Student: The target is an oxidative damage protection protein from Gemmatimonadota.

Target sequence: MAVITCARCGLEGESQAFKPLPTEFGQRIYDTICKTCWAEWLKTQQQLINHYGLVPHQPKAKELLLRNMEQFLFGEGAADSIP

Starting nanobody, numbered sequentially: QVQLVETGGGLVQPGGSLKLSCAASGSLSSFLSIGWYRQAPGKQRELVATMLIGGRTYSEDSVKGRFTISRDNAKNTVYLQMNSLKPEDTAVYYCNALDLFNIFAEYWGQGTQVTVSS

A model of the two together, with the target as the first chain:
Amino acid sequence: MAVITCARCGLEGESQAFKPLPTEFGQRIYDTICKTCWAEWLKTQQQLINHYGLVPHQPKAKELLLRNMEQFLFGEGAADSIP
Amino acid sequence: QVQLVETGGGLVQPGGSLKLSCAASGSLSSFLSIGWYRQAPGKQRELVATMLIGGRTYSEDSVKGRFTISRDNAKNTVYLQMNSLKPEDTAVYYCNALDLFNIFAEYWGQGTQVTVSS
């Protein structure tokens, strides 16, 4: 694992052990998002699943989670608010 | 490396029952959800039923009331109890799991054939 300057929090932190997605977006996360910020996303993901009653196998649920992931990590894409 | 192994498929008459098992190589608590897809010849693979971490379940409308998903955490096994089987239920049934920490990481079993025929 490498130490990186995280694109989300701006702090030096450990990179992730593996690429979370097999895409260019996944490579960007792997290269630029620290383990701590990724863990915060996972907590937000669970909150979204619970709030909206998502079934993560469904394509629409994955699309919603991906849009929120982009906004949460990089400030990009349309995100749904959690009250 | 996660492995999922399905058993319990076979030939059954309409109105009959089968119980499918999916044994995981590790703890079921490592999955955000685990459940069953099926694919009939010439059709797209479709979600049949799934159980999320925490116990919430989902079933496709065509199987509600007939199929029940359950688990045995001690055996790292998920079950699909299929009752009142119809010829339309004929398909290869696949176990599928989503990783708890990355919902884009999916694990698949090899499939087990279910045939409902006179």

All structures and binding effects discussed here are computed, not measured.

What does R56S do to the nanobody?

Tutor: Predicted affinity is lower. In CDR2, R56 hydrogen-bonds to the backbone of target G53 and L54 and lies against G53. Serine is probably too short to reach that loop, though the candidate cannot be placed reliably enough to tell.

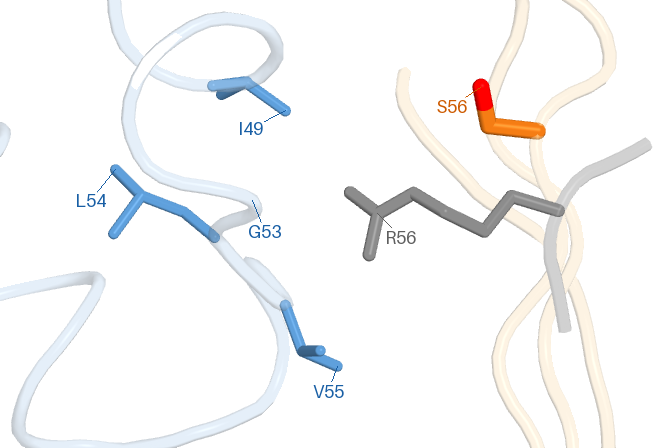
R56S beside target I49, G53, L54 and V55, with the old side chain gray, the new one orange and target residues blue. These views use one predicted model apiece and draw its polar contacts as dashes; the text follows the consensus of the predictions, so the two can differ.

Student: What about I34H+Y58N+L98S?

Tutor: Computed binding goes down. Binder I34 only grazes target H57, but Y58 rests on target V55, and L98 on P56 and H57. Smaller polar side chains at 58 and 98 plausibly give up that nonpolar contact. The new pose is uncertain, and no single replacement can be blamed.

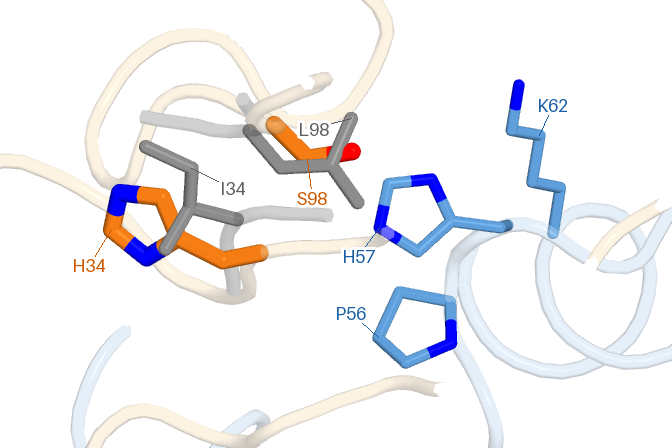
L98S and I34H near target P56, H57 and K62.

Student: And L52G, in CDR2?

Tutor: It is predicted to be tolerated, with about the same affinity. Leucine touches target P56, while glycine makes no lasting contact. Binder S33 gains contact with target H57 as a few other contacts fade, so the leucine seems dispensable. The starting design remains the running best.

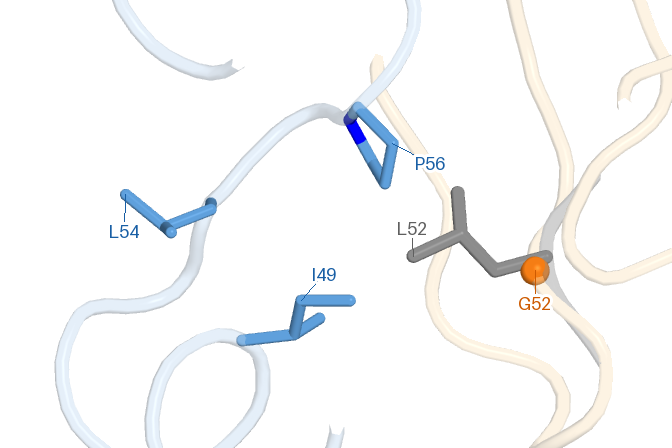
L52G near target I49, L54 and P56.

Student: How does F104N fare in CDR3?

Tutor: This candidate is predicted to bind more weakly. F104 sits among target L21, K62, L66 and M69, a largely hydrophobic patch. A small amide is probably a poor substitute for the ring there, although its placement is unresolved.

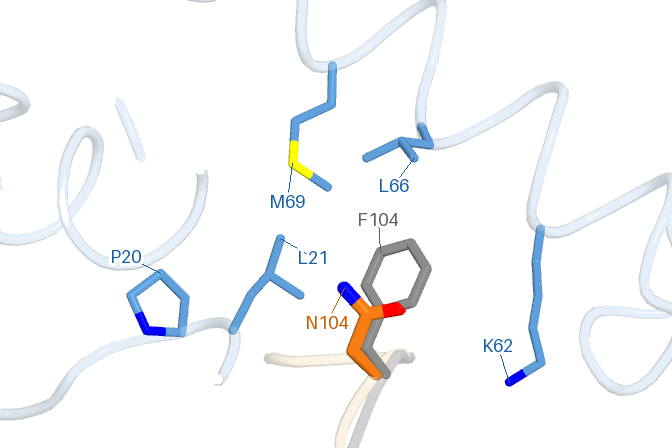
F104N, laid onto the earlier design's pose, with target P20, L21, K62, L66 and M69.

Student: Suppose the replacements are R56H+N96R+F104Y?

Tutor: The modelled interaction gets much weaker, and no dependable pose emerges. Three contact sites change together: R56 loses its long hydrogen-bonding arm, N96, which hydrogen-bonds to target H57, becomes bulky and charged, and F104 acquires a hydroxyl in greasy surroundings. Any of these could contribute.

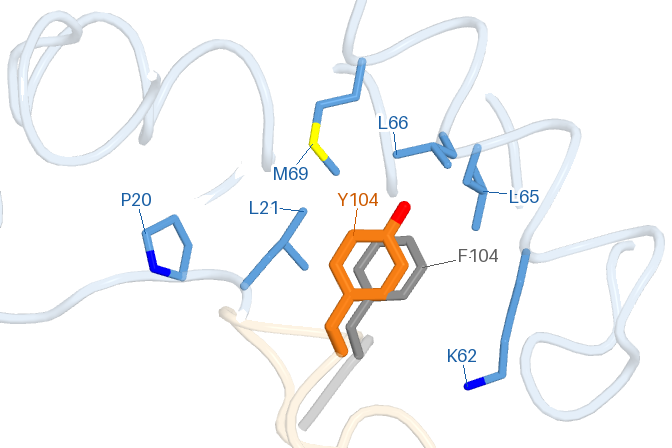
F104Y, laid onto the earlier design's pose, with target P20, L21, K62, L65, L66 and M69.

Student: What happens with Y58W?

Tutor: Predicted affinity is much higher, and this becomes the running best. Both rings lie against target V55, but tryptophan's broader face probably covers it better. Binder T50 also gains contact with V55 while losing its hydrogen bond to target H57. These modest shifts do not fully explain so large a gain.

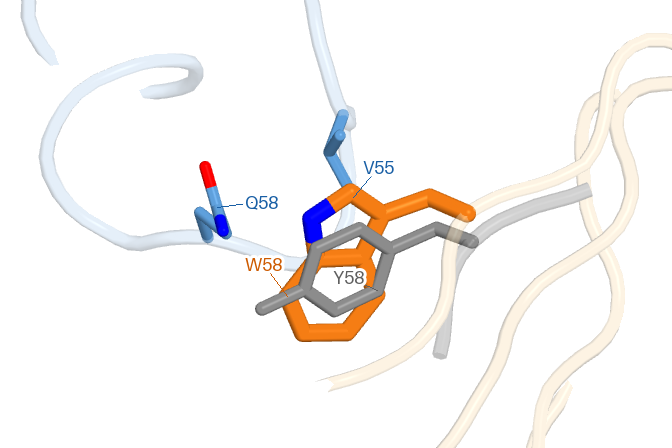
Y58W beside target V55 and Q58.

Student: With W58 in place, what does I103M do?

Tutor: Computed binding goes up, so M103 is carried forward too. Isoleucine's side chain meets target L65, whereas methionine reaches Q45, P56, K62 and L65. An unbranched, flexible chain seems to fit this space better. Nearby, binder F101 trades contact with target L42 for a backbone hydrogen bond to W38.

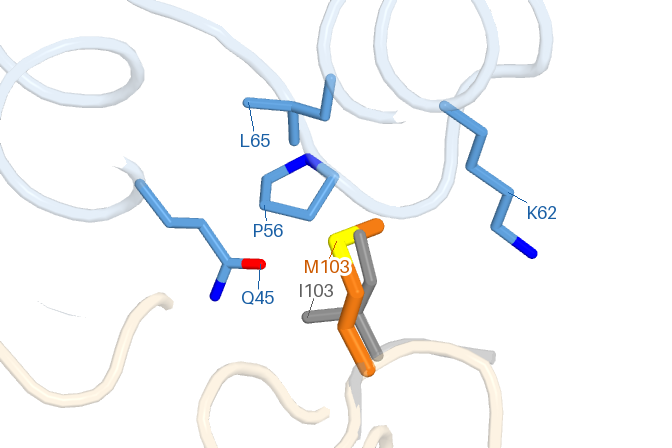
I103M among target Q45, P56, K62 and L65.

Student: What about L52Y?

Tutor: It is predicted to be very damaging. Leucine rests on target P56, and with tyrosine the complex has no trustworthy arrangement. Since glycine is tolerated here, crowding by the ring is a likelier cause than losing leucine's contact.

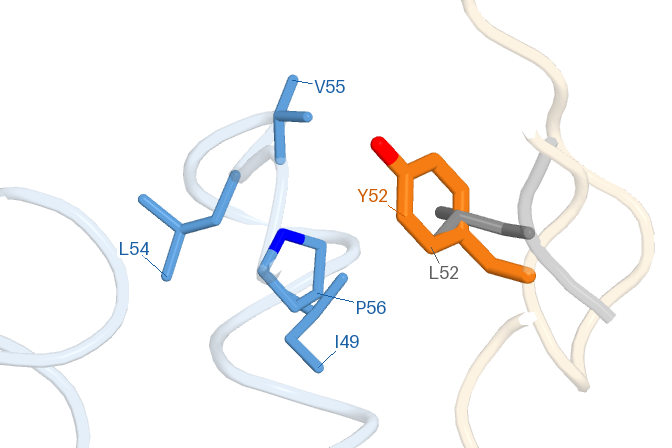
L52Y near target I49, L54, V55 and P56.

Student: How does G54N+L100E+E106D compare with the running best?

Tutor: The modelled interaction gets weaker. Binder E106 forms a salt bridge with target K62, which the shorter aspartate does not keep. E100 loses leucine's faint contact with target L42, and N54 just brushes target N50. The missing salt bridge is a plausible cause, but it is not isolated.

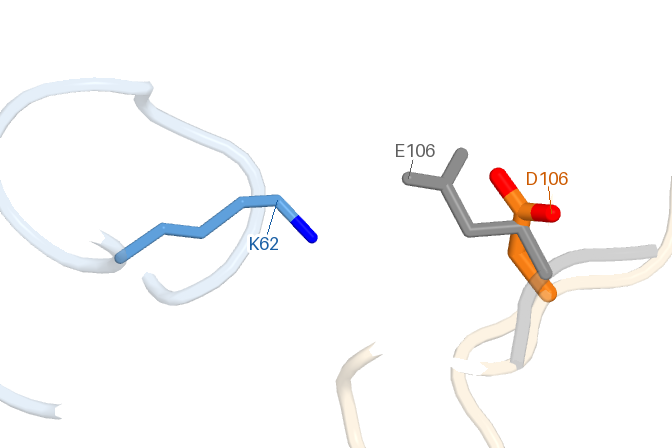
E106D beside target K62.

Student: And G54N alone?

Tutor: Predicted affinity is essentially unchanged, and the running best keeps G54. Glycine has no stable contact, and asparagine only skims target N50. That points to L100E, E106D or the combination as the source of the previous loss.

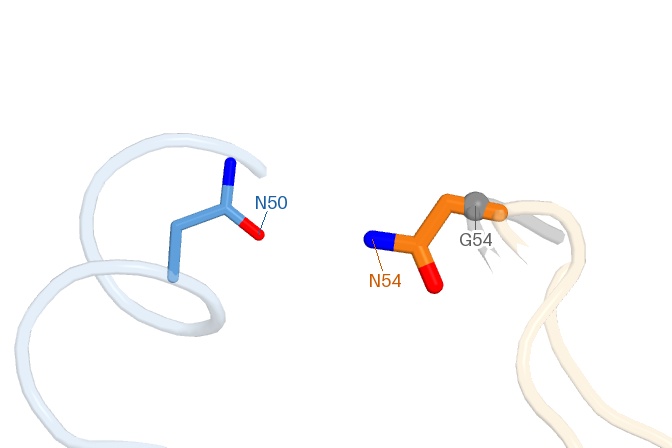
G54N beside target N50.

Student: What comes of R56Q+L98R+L100M?

Tutor: Computed binding drops sharply, leaving the pose uncertain. In the running best, R56 hydrogen-bonds to the backbone of target I49, G53 and L54, a network glutamine is unlikely to reproduce. L98R puts a charge where leucine meets target P56 and H57, while L100M alters a marginal contact with L42. Their effects cannot be separated.

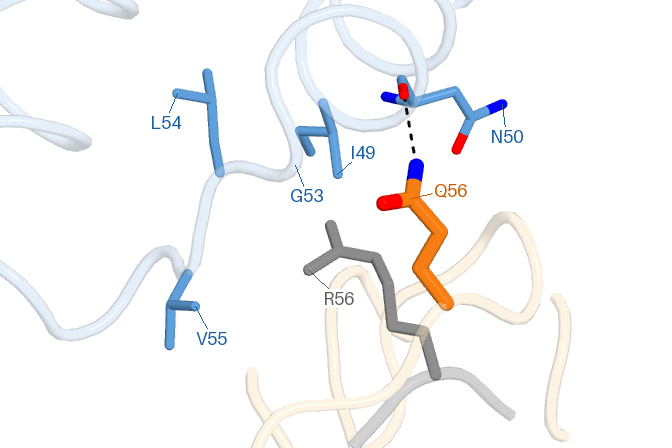
R56Q near target I49, N50, G53, L54 and V55.

Student: What about W58Y+F101Y+M103P?

Tutor: This candidate is predicted to bind far more weakly. Y58 still touches target V55, and Y101 meets F18 and L42 in place of the backbone bond to W38. P103 keeps contact with target Q45 and hydrogen-bonds through its backbone to K62, but loses P56 and L65. Removing both earlier gains probably matters, though the share of each replacement is unknown.

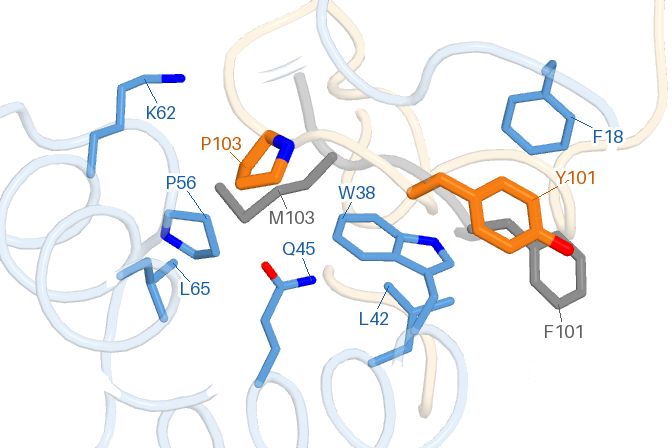
M103P and F101Y with target F18, W38, L42, Q45, P56, K62 and L65.

Student: What does F101W do?

Tutor: Computed binding stays about level, so it is not adopted. Tryptophan preserves the backbone hydrogen bond to target W38 and adds contact with L42. An extra contact need not bring a predicted gain.

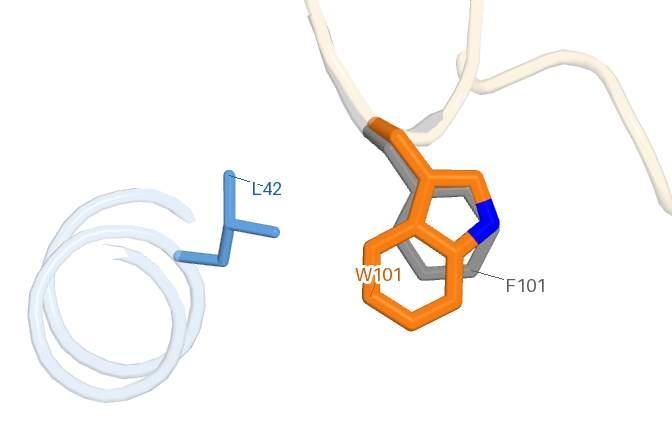
F101W beside target L42.

Student: And S33T, in CDR1?

Tutor: Predicted affinity is lower. Threonine keeps serine's hydrogen bond to target H57, but neighboring binder L32 loses its contacts with target I49 and P56. Although other contacts form, the added methyl seems to disturb a close fit.

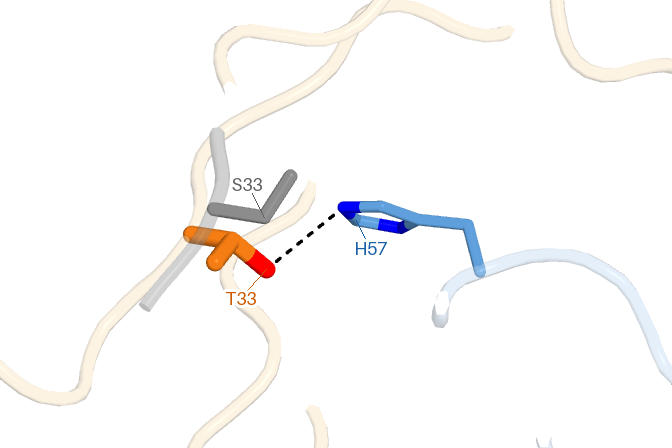
S33T beside target H57.

Student: How does L52F fare?

Tutor: The modelled interaction gets much weaker. As with tyrosine, replacing the leucine that touches target P56 leaves no reliable pose. Phenylalanine lacks the hydroxyl, so ring bulk looks like the shared problem.

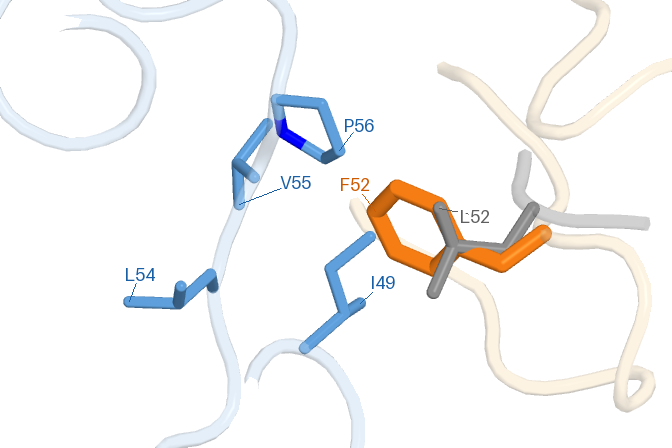
L52F near target I49, L54, V55 and P56.

Student: What about F101W+N102S+A105I?

Tutor: The set is predicted to be advantageous and becomes the running best. W101 keeps the backbone bond to target W38 and now spreads across Q16, F18, K19, P20 and W38. S102, like asparagine, touches target P20 and hydrogen-bonds to its backbone, while I105 adds a glancing contact there. Since F101W alone changes little, its neighbors may help the ring settle, but neither is tested separately.

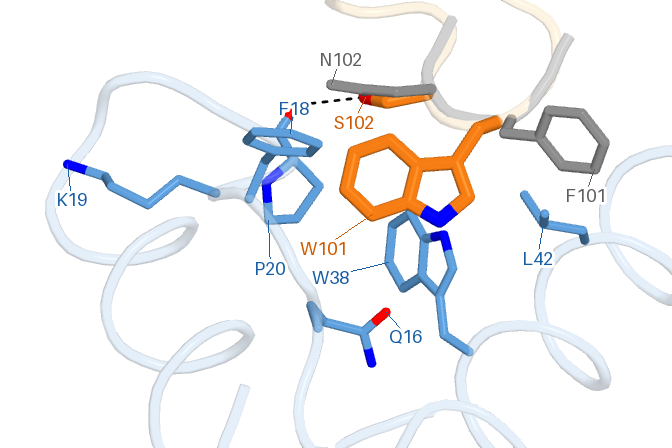
F101W and N102S with target Q16, F18, K19, P20, W38 and L42.

Student: On that background, what does S33L do?

Tutor: Predicted affinity is far lower. Leucine touches target P56 and H57 but cannot make serine's hydrogen bond to H57. The pose shifts, and binder L32 and L52 both leave P56. Together with threonine, this suggests little room beyond serine.

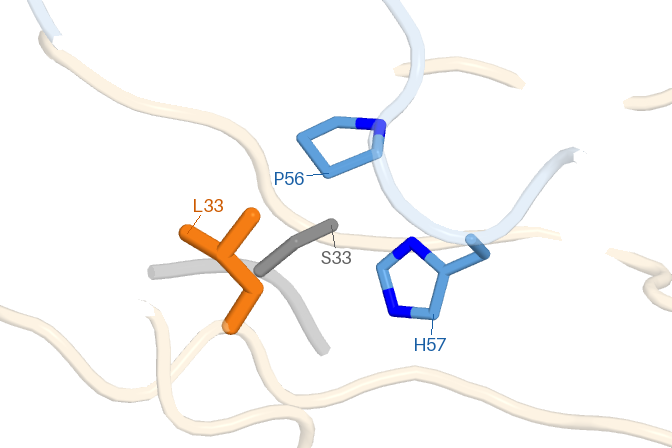
S33L beside target P56 and H57.

Student: And F104D?

Tutor: Computed binding goes down. Aspartate forms a salt bridge with target K62 and touches L21 and P22, but gives up phenylalanine's contacts with L66 and M69. Binder R56 also loses its bond to target G53. The new charge pair apparently cannot repay the lost hydrophobic burial, which fits the asparagine result.

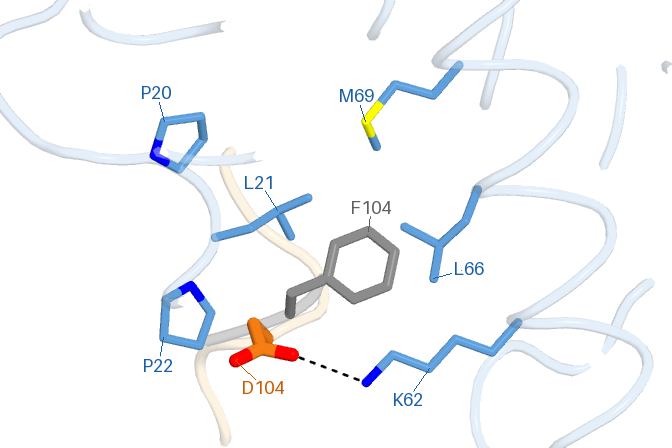
F104D among target P20, L21, P22, K62, L66 and M69.

Student: What happens with L32N?

Tutor: It is predicted to bind much more weakly. Leucine in CDR1 bridges target I49 and P56, while asparagine holds no persistent contact. Binder W101 also loses target Q16, K19 and P20, so this leucine may help seat the wider interface.

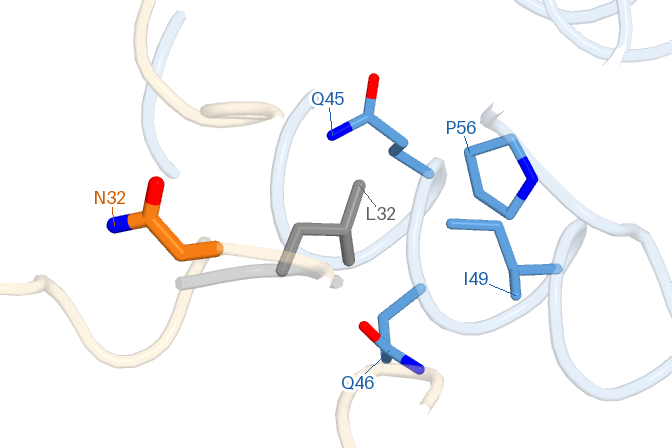
L32N near target Q45, Q46, I49 and P56.

Student: Which design is best overall?

Tutor: The one carrying Y58W+F101W+N102S+I103M+A105I. Its predicted affinity is much higher than the starting design's, and its interface is modelled with confidence.

Final sequence: QVQLVETGGGLVQPGGSLKLSCAASGSLSSFLSIGWYRQAPGKQRELVATMLIGGRTWSEDSVKGRFTISRDNAKNTVYLQMNSLKPEDTAVYYCNALDLWSMFIEYWGQGTQVTVSS

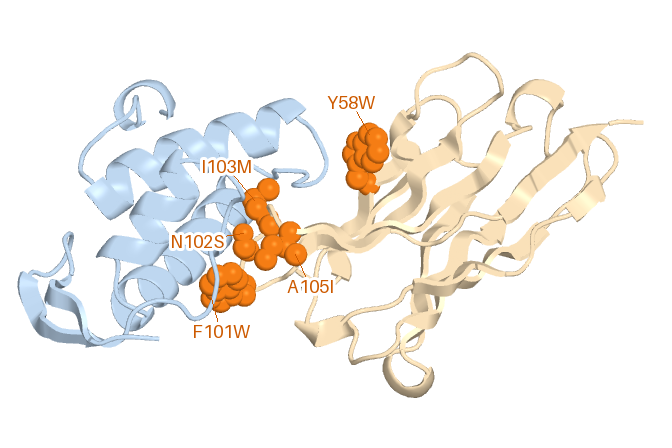
The whole final complex, with the target pale blue, the binder pale orange and side chains that differ from the start as orange spheres.

Student: So what does this target want from a binder?

Tutor: The predictions favor a close fit around the target loop from G53 to H57. That means binder R56 reaching the backbone, a broad W58 over V55, a hydrophobic L32 against I49 and P56, and a small hydrogen-bonding S33 at H57. Binder N96 and L98 also meet H57, though they are changed only in combinations.

In CDR3, they favor flexible M103 between target P56, K62 and L65, and nonpolar F104 against L21, L66 and M69. W101, S102 and I105 are favored as a set around target P20, and E106's salt bridge to K62 looks worth keeping.

They disfavor aromatic rings at binder position 52, larger side chains at 33, serine at 56, and small polar or charged residues in place of L32 or F104.